Mutating a nanobody against an AraC-type domain

Our target was an AraC-type arabinose-binding/dimerisation domain-containing protein from Actinomycetes, possibly just one domain of it: MKQMSFQRIRIDDALLPAVVEMFDELGEPVQVLTPDSDRPLVVHHIMGQVTLIAGGTGYVLMDDAEFAVGPGDLLVLSPRCRHSFYCPEGELTLRHWHWPQRELHTDRTILRDVAPFTAGSPAGEVDAR

Our binder was a 121-residue nanobody, which began as: QVQLVESGGGSVQAGGSLRLSCAASGYTISDYTMAWFRQAPGKGDERVAVIGLGGYWTNYADSVKGRFTISQDNAKNTVYLQMNSLKPEDTALYYCASTREGRSYNEPDNWGQGTQVTVSS

A model of the two together, with the target as the first chain:
Amino acid sequence: MKQMSFQRIRIDDALLPAVVEMFDELGEPVQVLTPDSDRPLVVHHIMGQVTLIAGGTGYVLMDDAEFAVGPGDLLVLSPRCRHSFYCPEGELTLRHWHWPQRELHTDRTILRDVAPFTAGSPAGEVDAR
Amino acid sequence: QVQLVESGGGSVQAGGSLRLSCAASGYTISDYTMAWFRQAPGKGDERVAVIGLGGYWTNYADSVKGRFTISQDNAKNTVYLQMNSLKPEDTALYYCASTREGRSYNEPDNWGQGTQVTVSS
């Protein structure tokens, strides 16, 4: 059986506010993505990651799999899962928690810088590895 | 039932151009990751180009970057591969593939039958 590097879990809509409050208590900054945001493909070497979609809609590329995401999606990433979150329209609000806690820049490799949707490139010309 | 049908293959001289088409039926291509693969004699399959859900990103093999362009026309439910500055080493059977949301685009769900491209020196 192929071991998965990530899982997608659906939070009941009625529970979403409480889960957001839990992330507030964990203390990592809210990330809001827009079409102006960079879309790097990144990997963490030691840390696992939990990411809640707290609002809006967008997309995620995890390893070689791509999902549309919206509020209530909870993503659990093992170390070394390559990932990119992006928002072609509107806003996408993300809540993260990394474990074990480390400085992100010391454990994160940017595998590919990807220009924002608003950088003047047609949507289909932006490379992601 | 989904079906992918390639067309536009043929013979050209080195330096020439061809445009491959992949018409899809039974589903909406913008809901899938679409890709072009090729198989040259004596070589394994090579993923040449991929276009993501909604057409929001593309990726190319190093061997074709700058020369080939993947695109899609949602109104025609068709994926294209524009091939410019063709070289003899581009000679291969080219086929398109689709991958459902949430699955690896290295292991596509559906494949076309392929169209032959031959580049003579």

Numbering runs sequentially along each chain, not by an antibody scheme. Every structure and binding change I describe came from a computational model, and none was observed experimentally.

The site centred on the target's strand residues Y59, E66, F67 and Y86, along with D64 and P88 in loops and F117 in a helix. The nanobody's CDR2 laid L53, Y56 and W57 against this surface, while CDR3 hydrogen-bonded along target residues D64 to A68. A script chose mutations in the binder, and each step was compared with the best design so far, the baseline.

We began with W57->R + S104->N + Y105->A, and predicted binding improved. In CDR2, tryptophan had packed against and hydrogen-bonded to the target's E66 and Y86. Arginine kept the Y86 packing, added L61, and hydrogen-bonded to S84. In CDR3, N104 only grazed the target, while A105 gave up packing on target D64 but kept the backbone hydrogen bond to it. The binder's framework R47 also gained a salt bridge with D64. This step alone could not divide the credit, and all three mutations entered the baseline.

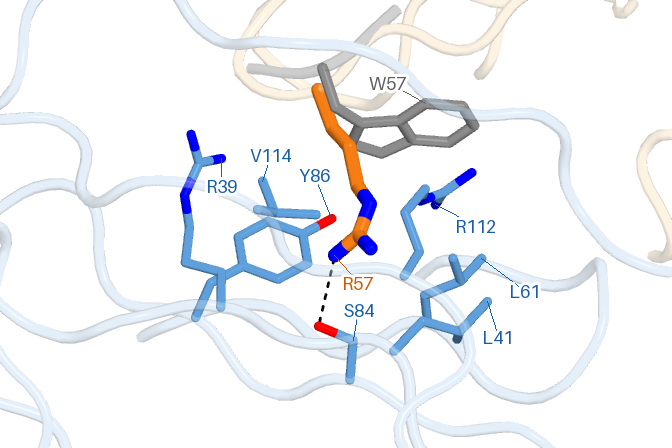
W57->R near target L61, S84 and Y86, with the old side chain gray, the new one orange and target residues blue. In every panel, a dashed line is a polar contact in that particular model; the description keeps to bonds found in a majority of the models.

With R57->W, the binder was predicted to rank below the baseline. The restored tryptophan packed on the target's L61 and R112, without arginine's Y86 packing or S84 hydrogen bond. Binder T58 gained a backbone hydrogen bond to R112, evidently too little to compensate. So arginine itself mattered, perhaps because its flexible chain can pack while its tip reaches a polar partner. We kept it.

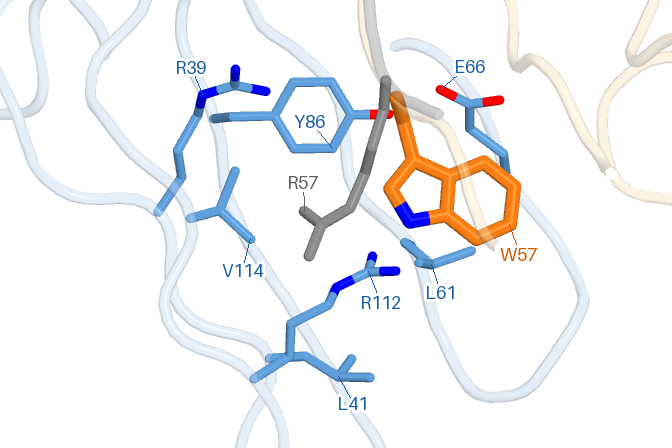
R57->W beside target L61, Y86 and R112.

What L53->Y did to predicted binding was weaken it sharply. This CDR2 leucine had nestled against the target's Y59, E66 and F67, its backbone hydrogen-bonded to E66. The tyrosine variant could not be placed reliably, so I can only infer that a large, rigid ring fitted poorly there.

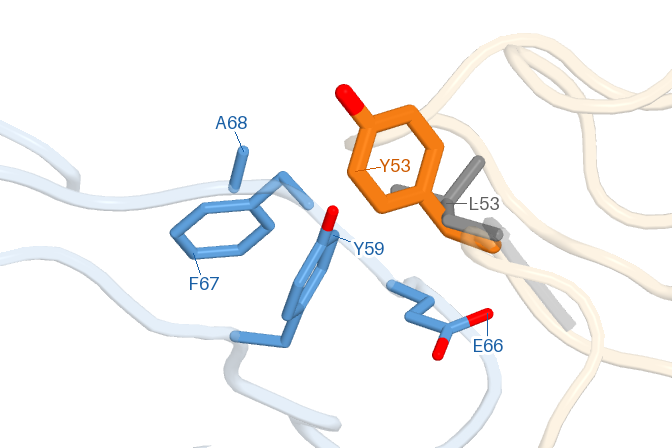
L53->Y laid onto the earlier design's pose, near target Y59, E66 and F67.

Given G52->N + Y56->H + E101->L, modelled binding dropped steeply. Binder G52 had just brushed target E66. Y56 had packed on the target's Y59, P88 and F117, and E101 had lain against F67 while hydrogen-bonding to the backbone of A68. No dependable complex emerged, and the loss could not be assigned to one mutation.

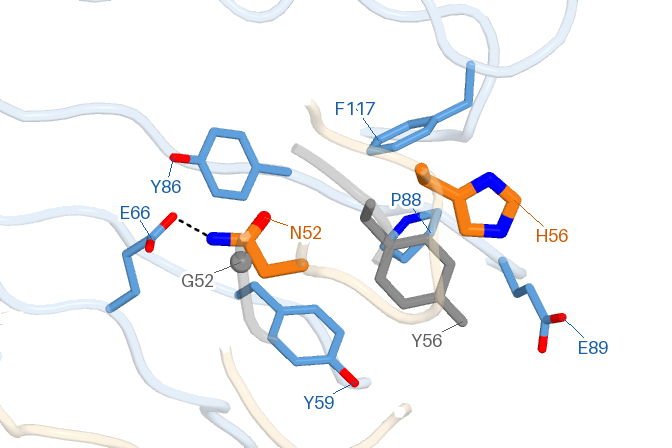
Y56->H and G52->N near target Y59, E66, P88 and F117.

After L53->F, predicted binding was greatly reduced. Phenylalanine still packed on the target's Y59, E66 and F67, and even reached A68, but the backbone hydrogen bond to E66 was gone. The ring may have pushed the loop out of position. Since tyrosine had also fared badly, shape seemed a likelier problem than tyrosine's hydroxyl.

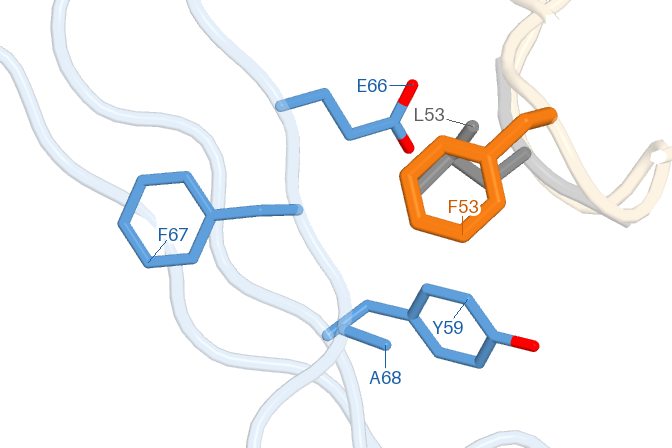
L53->F beside target Y59, E66, F67 and A68.

With E101->S, the model ranked the binder below the baseline. Glutamate's carbon chain had packed on target F67 while its carboxylate reached the backbone of A68. Serine only skimmed those residues and was presumably too short for either job.

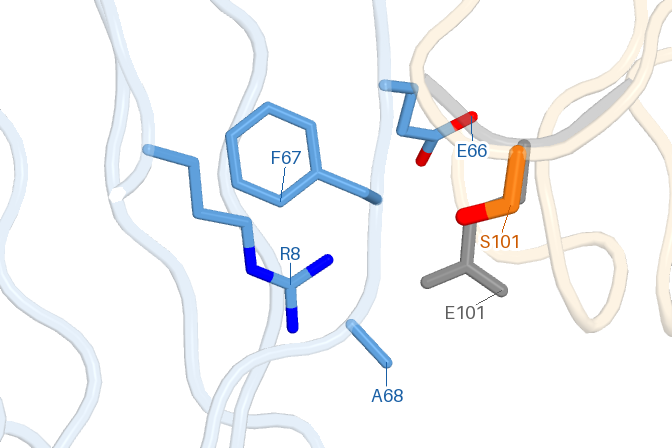
E101->S near target E66, F67 and A68.

The computed effect of Y56->I + E101->D + N104->L was to weaken binding severely, leaving no trustworthy pose. Isoleucine removed the ring that had met the target's Y59, P88 and F117, aspartate shortened the reach toward A68, and leucine replaced a polar residue at the interface's edge. Any of these could have contributed.

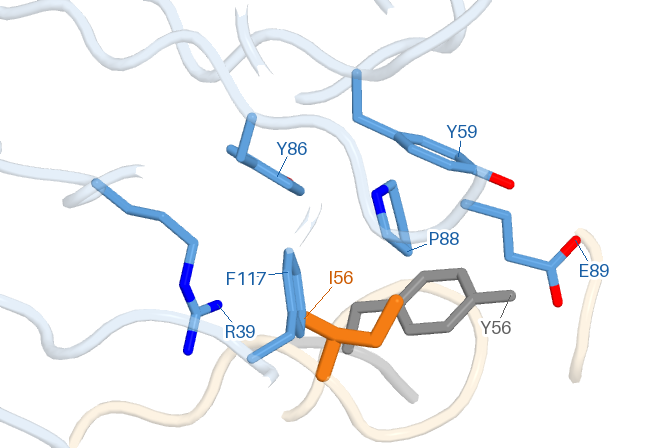
Y56->I laid onto the earlier design's pose, near target Y59, P88 and F117.

Given E101->W, predicted binding fell a long way, and the model found no convincing arrangement. Tryptophan offers plenty of surface for the target's F67, but cannot accept a hydrogen bond from the A68 backbone as a carboxylate can. Together with serine, this suggested that the position needed both reach and a suitable polar tip.

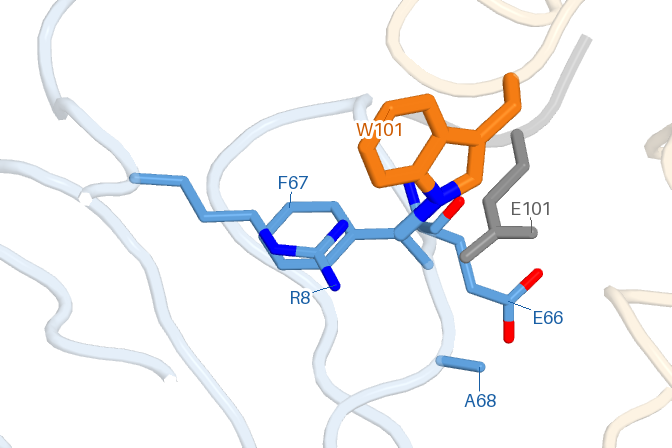
E101->W near target R8, F67 and A68.

Binding after G52->L was predicted to be much weaker. The glycine had hardly met target E66, yet replacing it left the pose uncertain. Lost contacts did not explain that. There may have been no room for a side chain, or CDR2 may have needed glycine's backbone freedom.

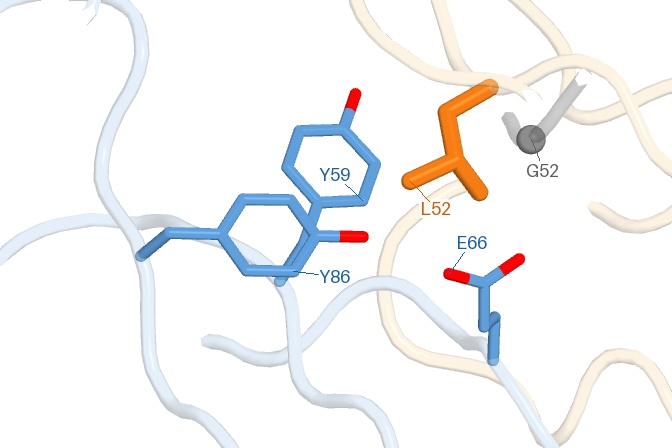
G52->L near target Y59, E66 and Y86.

With G102->R, the binder ranked far below the baseline in the prediction, with no reliable placement. This CDR3 glycine had paired its backbone with that of target E66. The nearby acidic residues might seem to invite arginine, but such a close backbone approach probably left little room for it.

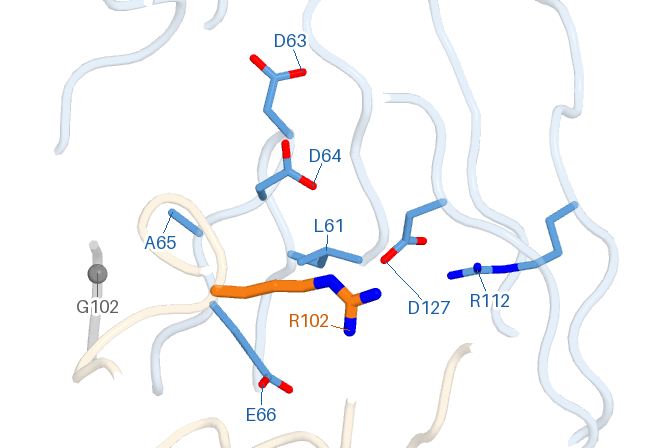
G102->R laid onto the earlier design's pose, near target D64, A65 and E66.

What G54->R did to predicted binding was strengthen it. This CDR2 glycine had made no lasting contact, and arginine only brushed the target's Y59, so direct contacts hardly explained the gain. A subtle shift of the loop was one possibility. In this model, binder R57 also hydrogen-bonded to the backbone of target R39 and formed a salt bridge with E125, despite lying near the like charges of R39 and R112. Binder Y56 now packed on Y86 too. This design became the baseline.

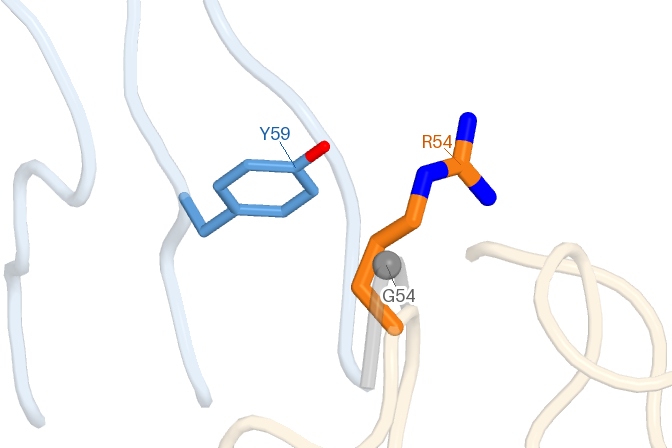
G54->R beside target Y59.

Given L53->E + R57->T + T58->F, computed binding dropped heavily, and no credible pose remained. Glutamate put a negative charge where leucine had packed against target E66, and threonine lacked arginine's reach toward S84 and E125. Binder T58 had only grazed the target's G124 and E125. The first two mutations were plausible culprits, though neither was isolated.

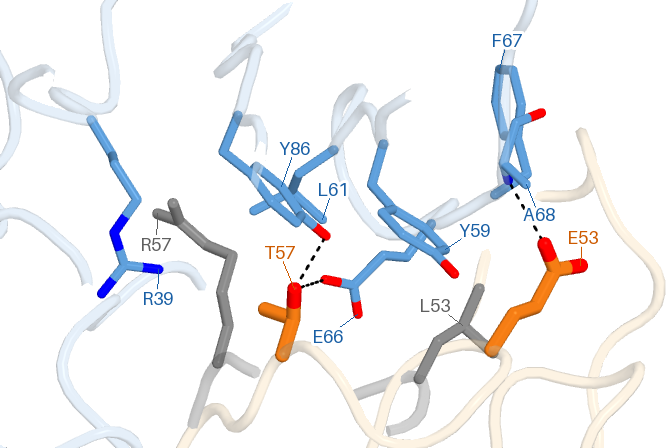
R57->T and L53->E near target Y59, L61, E66 and Y86.

After L53->V + R57->W + A105->V, predicted binding was far lower. V53 kept its contacts with target E66 but lost Y59 and F67. W57 packed on L61, E66 and Y86 and hydrogen-bonded to Y86, giving up arginine's links to R39, S84 and E125. V105 added packing on D64. Elsewhere, the binder's N59 lost a hydrogen bond to target R112 and its K65 a salt bridge with D127, though binder D62 also escaped D127's like charge. The losses apparently outweighed the gains.

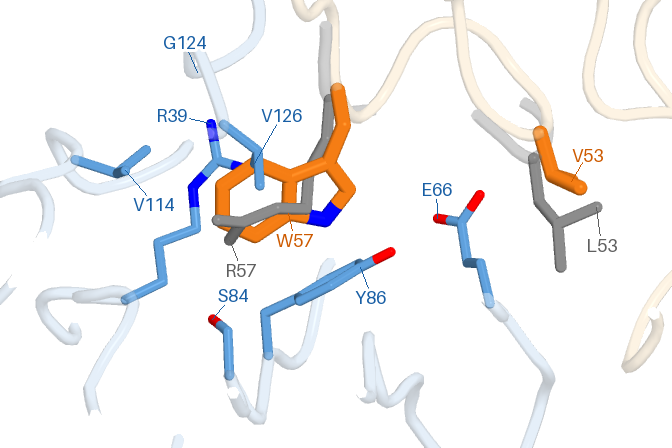
R57->W and L53->V near target R39, E66, S84 and Y86.

With Y56->R + E101->D + N104->D, the binder's predicted rank fell well short of the baseline, and its position on the target was unresolved. The mutations removed the ring resting among the target's Y59, Y86, P88 and F117, shortened the side chain facing F67, and added a negative charge near D64. Their effects could not be separated here.

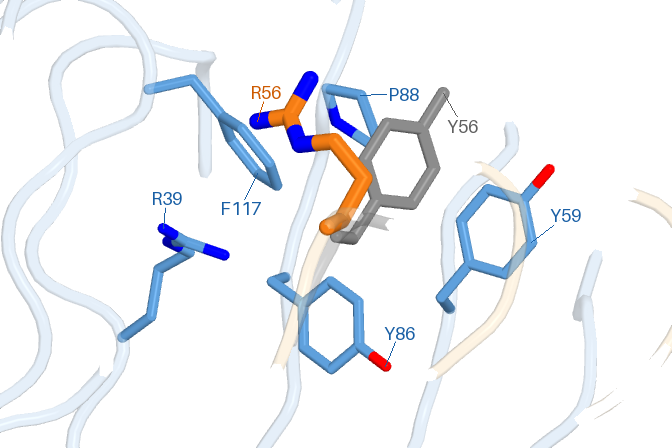
Y56->R from the combined variant, laid onto the earlier design's pose, near target Y59, Y86, P88 and F117.

What Y56->R alone did to modelled binding was weaken it drastically, again without a settled pose. It was therefore sufficient for the kind of loss we had just seen. The target's aromatic and proline patch probably suited a flat ring better than a flexible cation, particularly with its own R39 nearby.

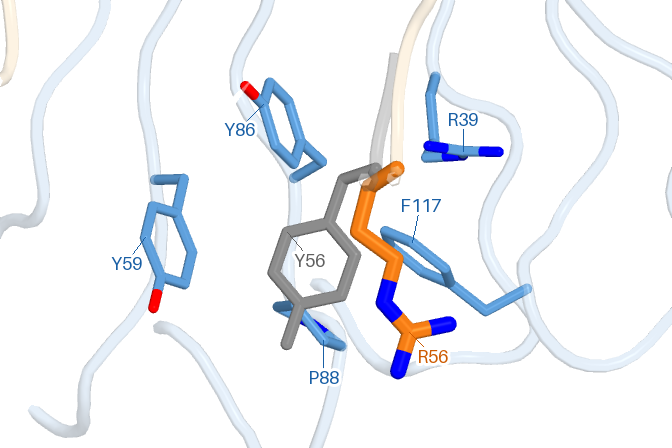
Y56->R alone, laid onto the earlier design's pose, near target R39, Y59, Y86 and F117.

Given L53->P + Y56->V + E101->D, predicted binding dropped greatly, and no well-supported complex appeared. Proline restricts the backbone and has no amide hydrogen, which might have disturbed the bond to target E66. Valine offered less surface to the aromatic patch, and aspartate less reach toward A68. Their individual shares remained unknown.

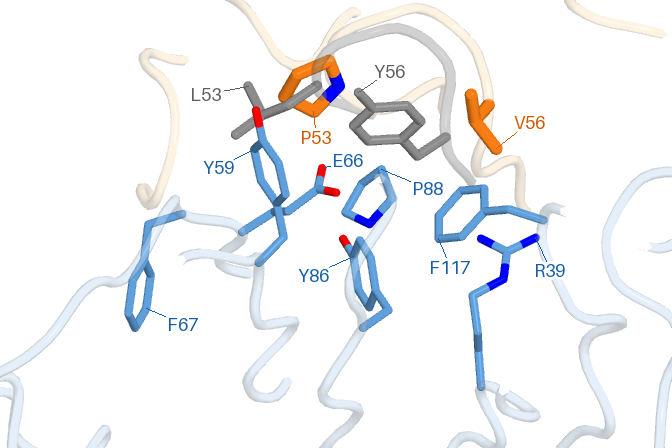
Y56->V and L53->P laid onto the earlier design's pose, near target Y59, E66, F67 and F117.

That left the design carrying G54->R + W57->R + S104->N + Y105->A as the overall best. It was predicted to bind far better than the start, with moderate confidence in the modelled interface. Its sequence was: QVQLVESGGGSVQAGGSLRLSCAASGYTISDYTMAWFRQAPGKGDERVAVIGLRGYRTNYADSVKGRFTISQDNAKNTVYLQMNSLKPEDTALYYCASTREGRNANEPDNWGQGTQVTVSS

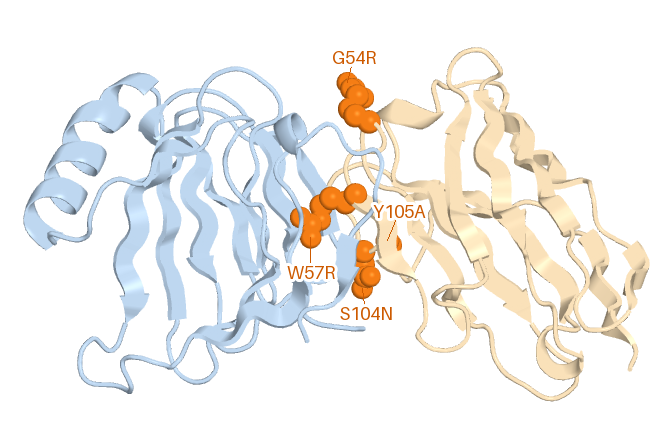
The final complex, with the target pale blue, the binder pale orange and side chains that differ from the start as orange spheres.

So what did this target want? In the binder's CDR2, the predictions favored leucine at 53 against the target's Y59, E66 and F67, and tyrosine at 56 among Y59, Y86, P88 and F117. They preferred arginine to tryptophan at 57, packing on L61 and Y86 while reaching S84 and E125. Arginine also beat glycine at 54, for less clear reasons.

In CDR3, they favored glutamate at 101, spanning target F67 to the A68 backbone, and glycine at 102, paired with the E66 backbone. The binder's R47, A105 and N106 held target D64, while its N59 and K65 met R112 and D127, though none of these was tested alone, nor was N104.

The predictions argued against aromatic rings at 53, arginine at 56, a very short or bulky residue at 101, and large side chains in place of the glycines at 52 and 102. They favored side chains that fitted this surface while preserving the backbone hydrogen bonds along the target's D64 to A68 stretch.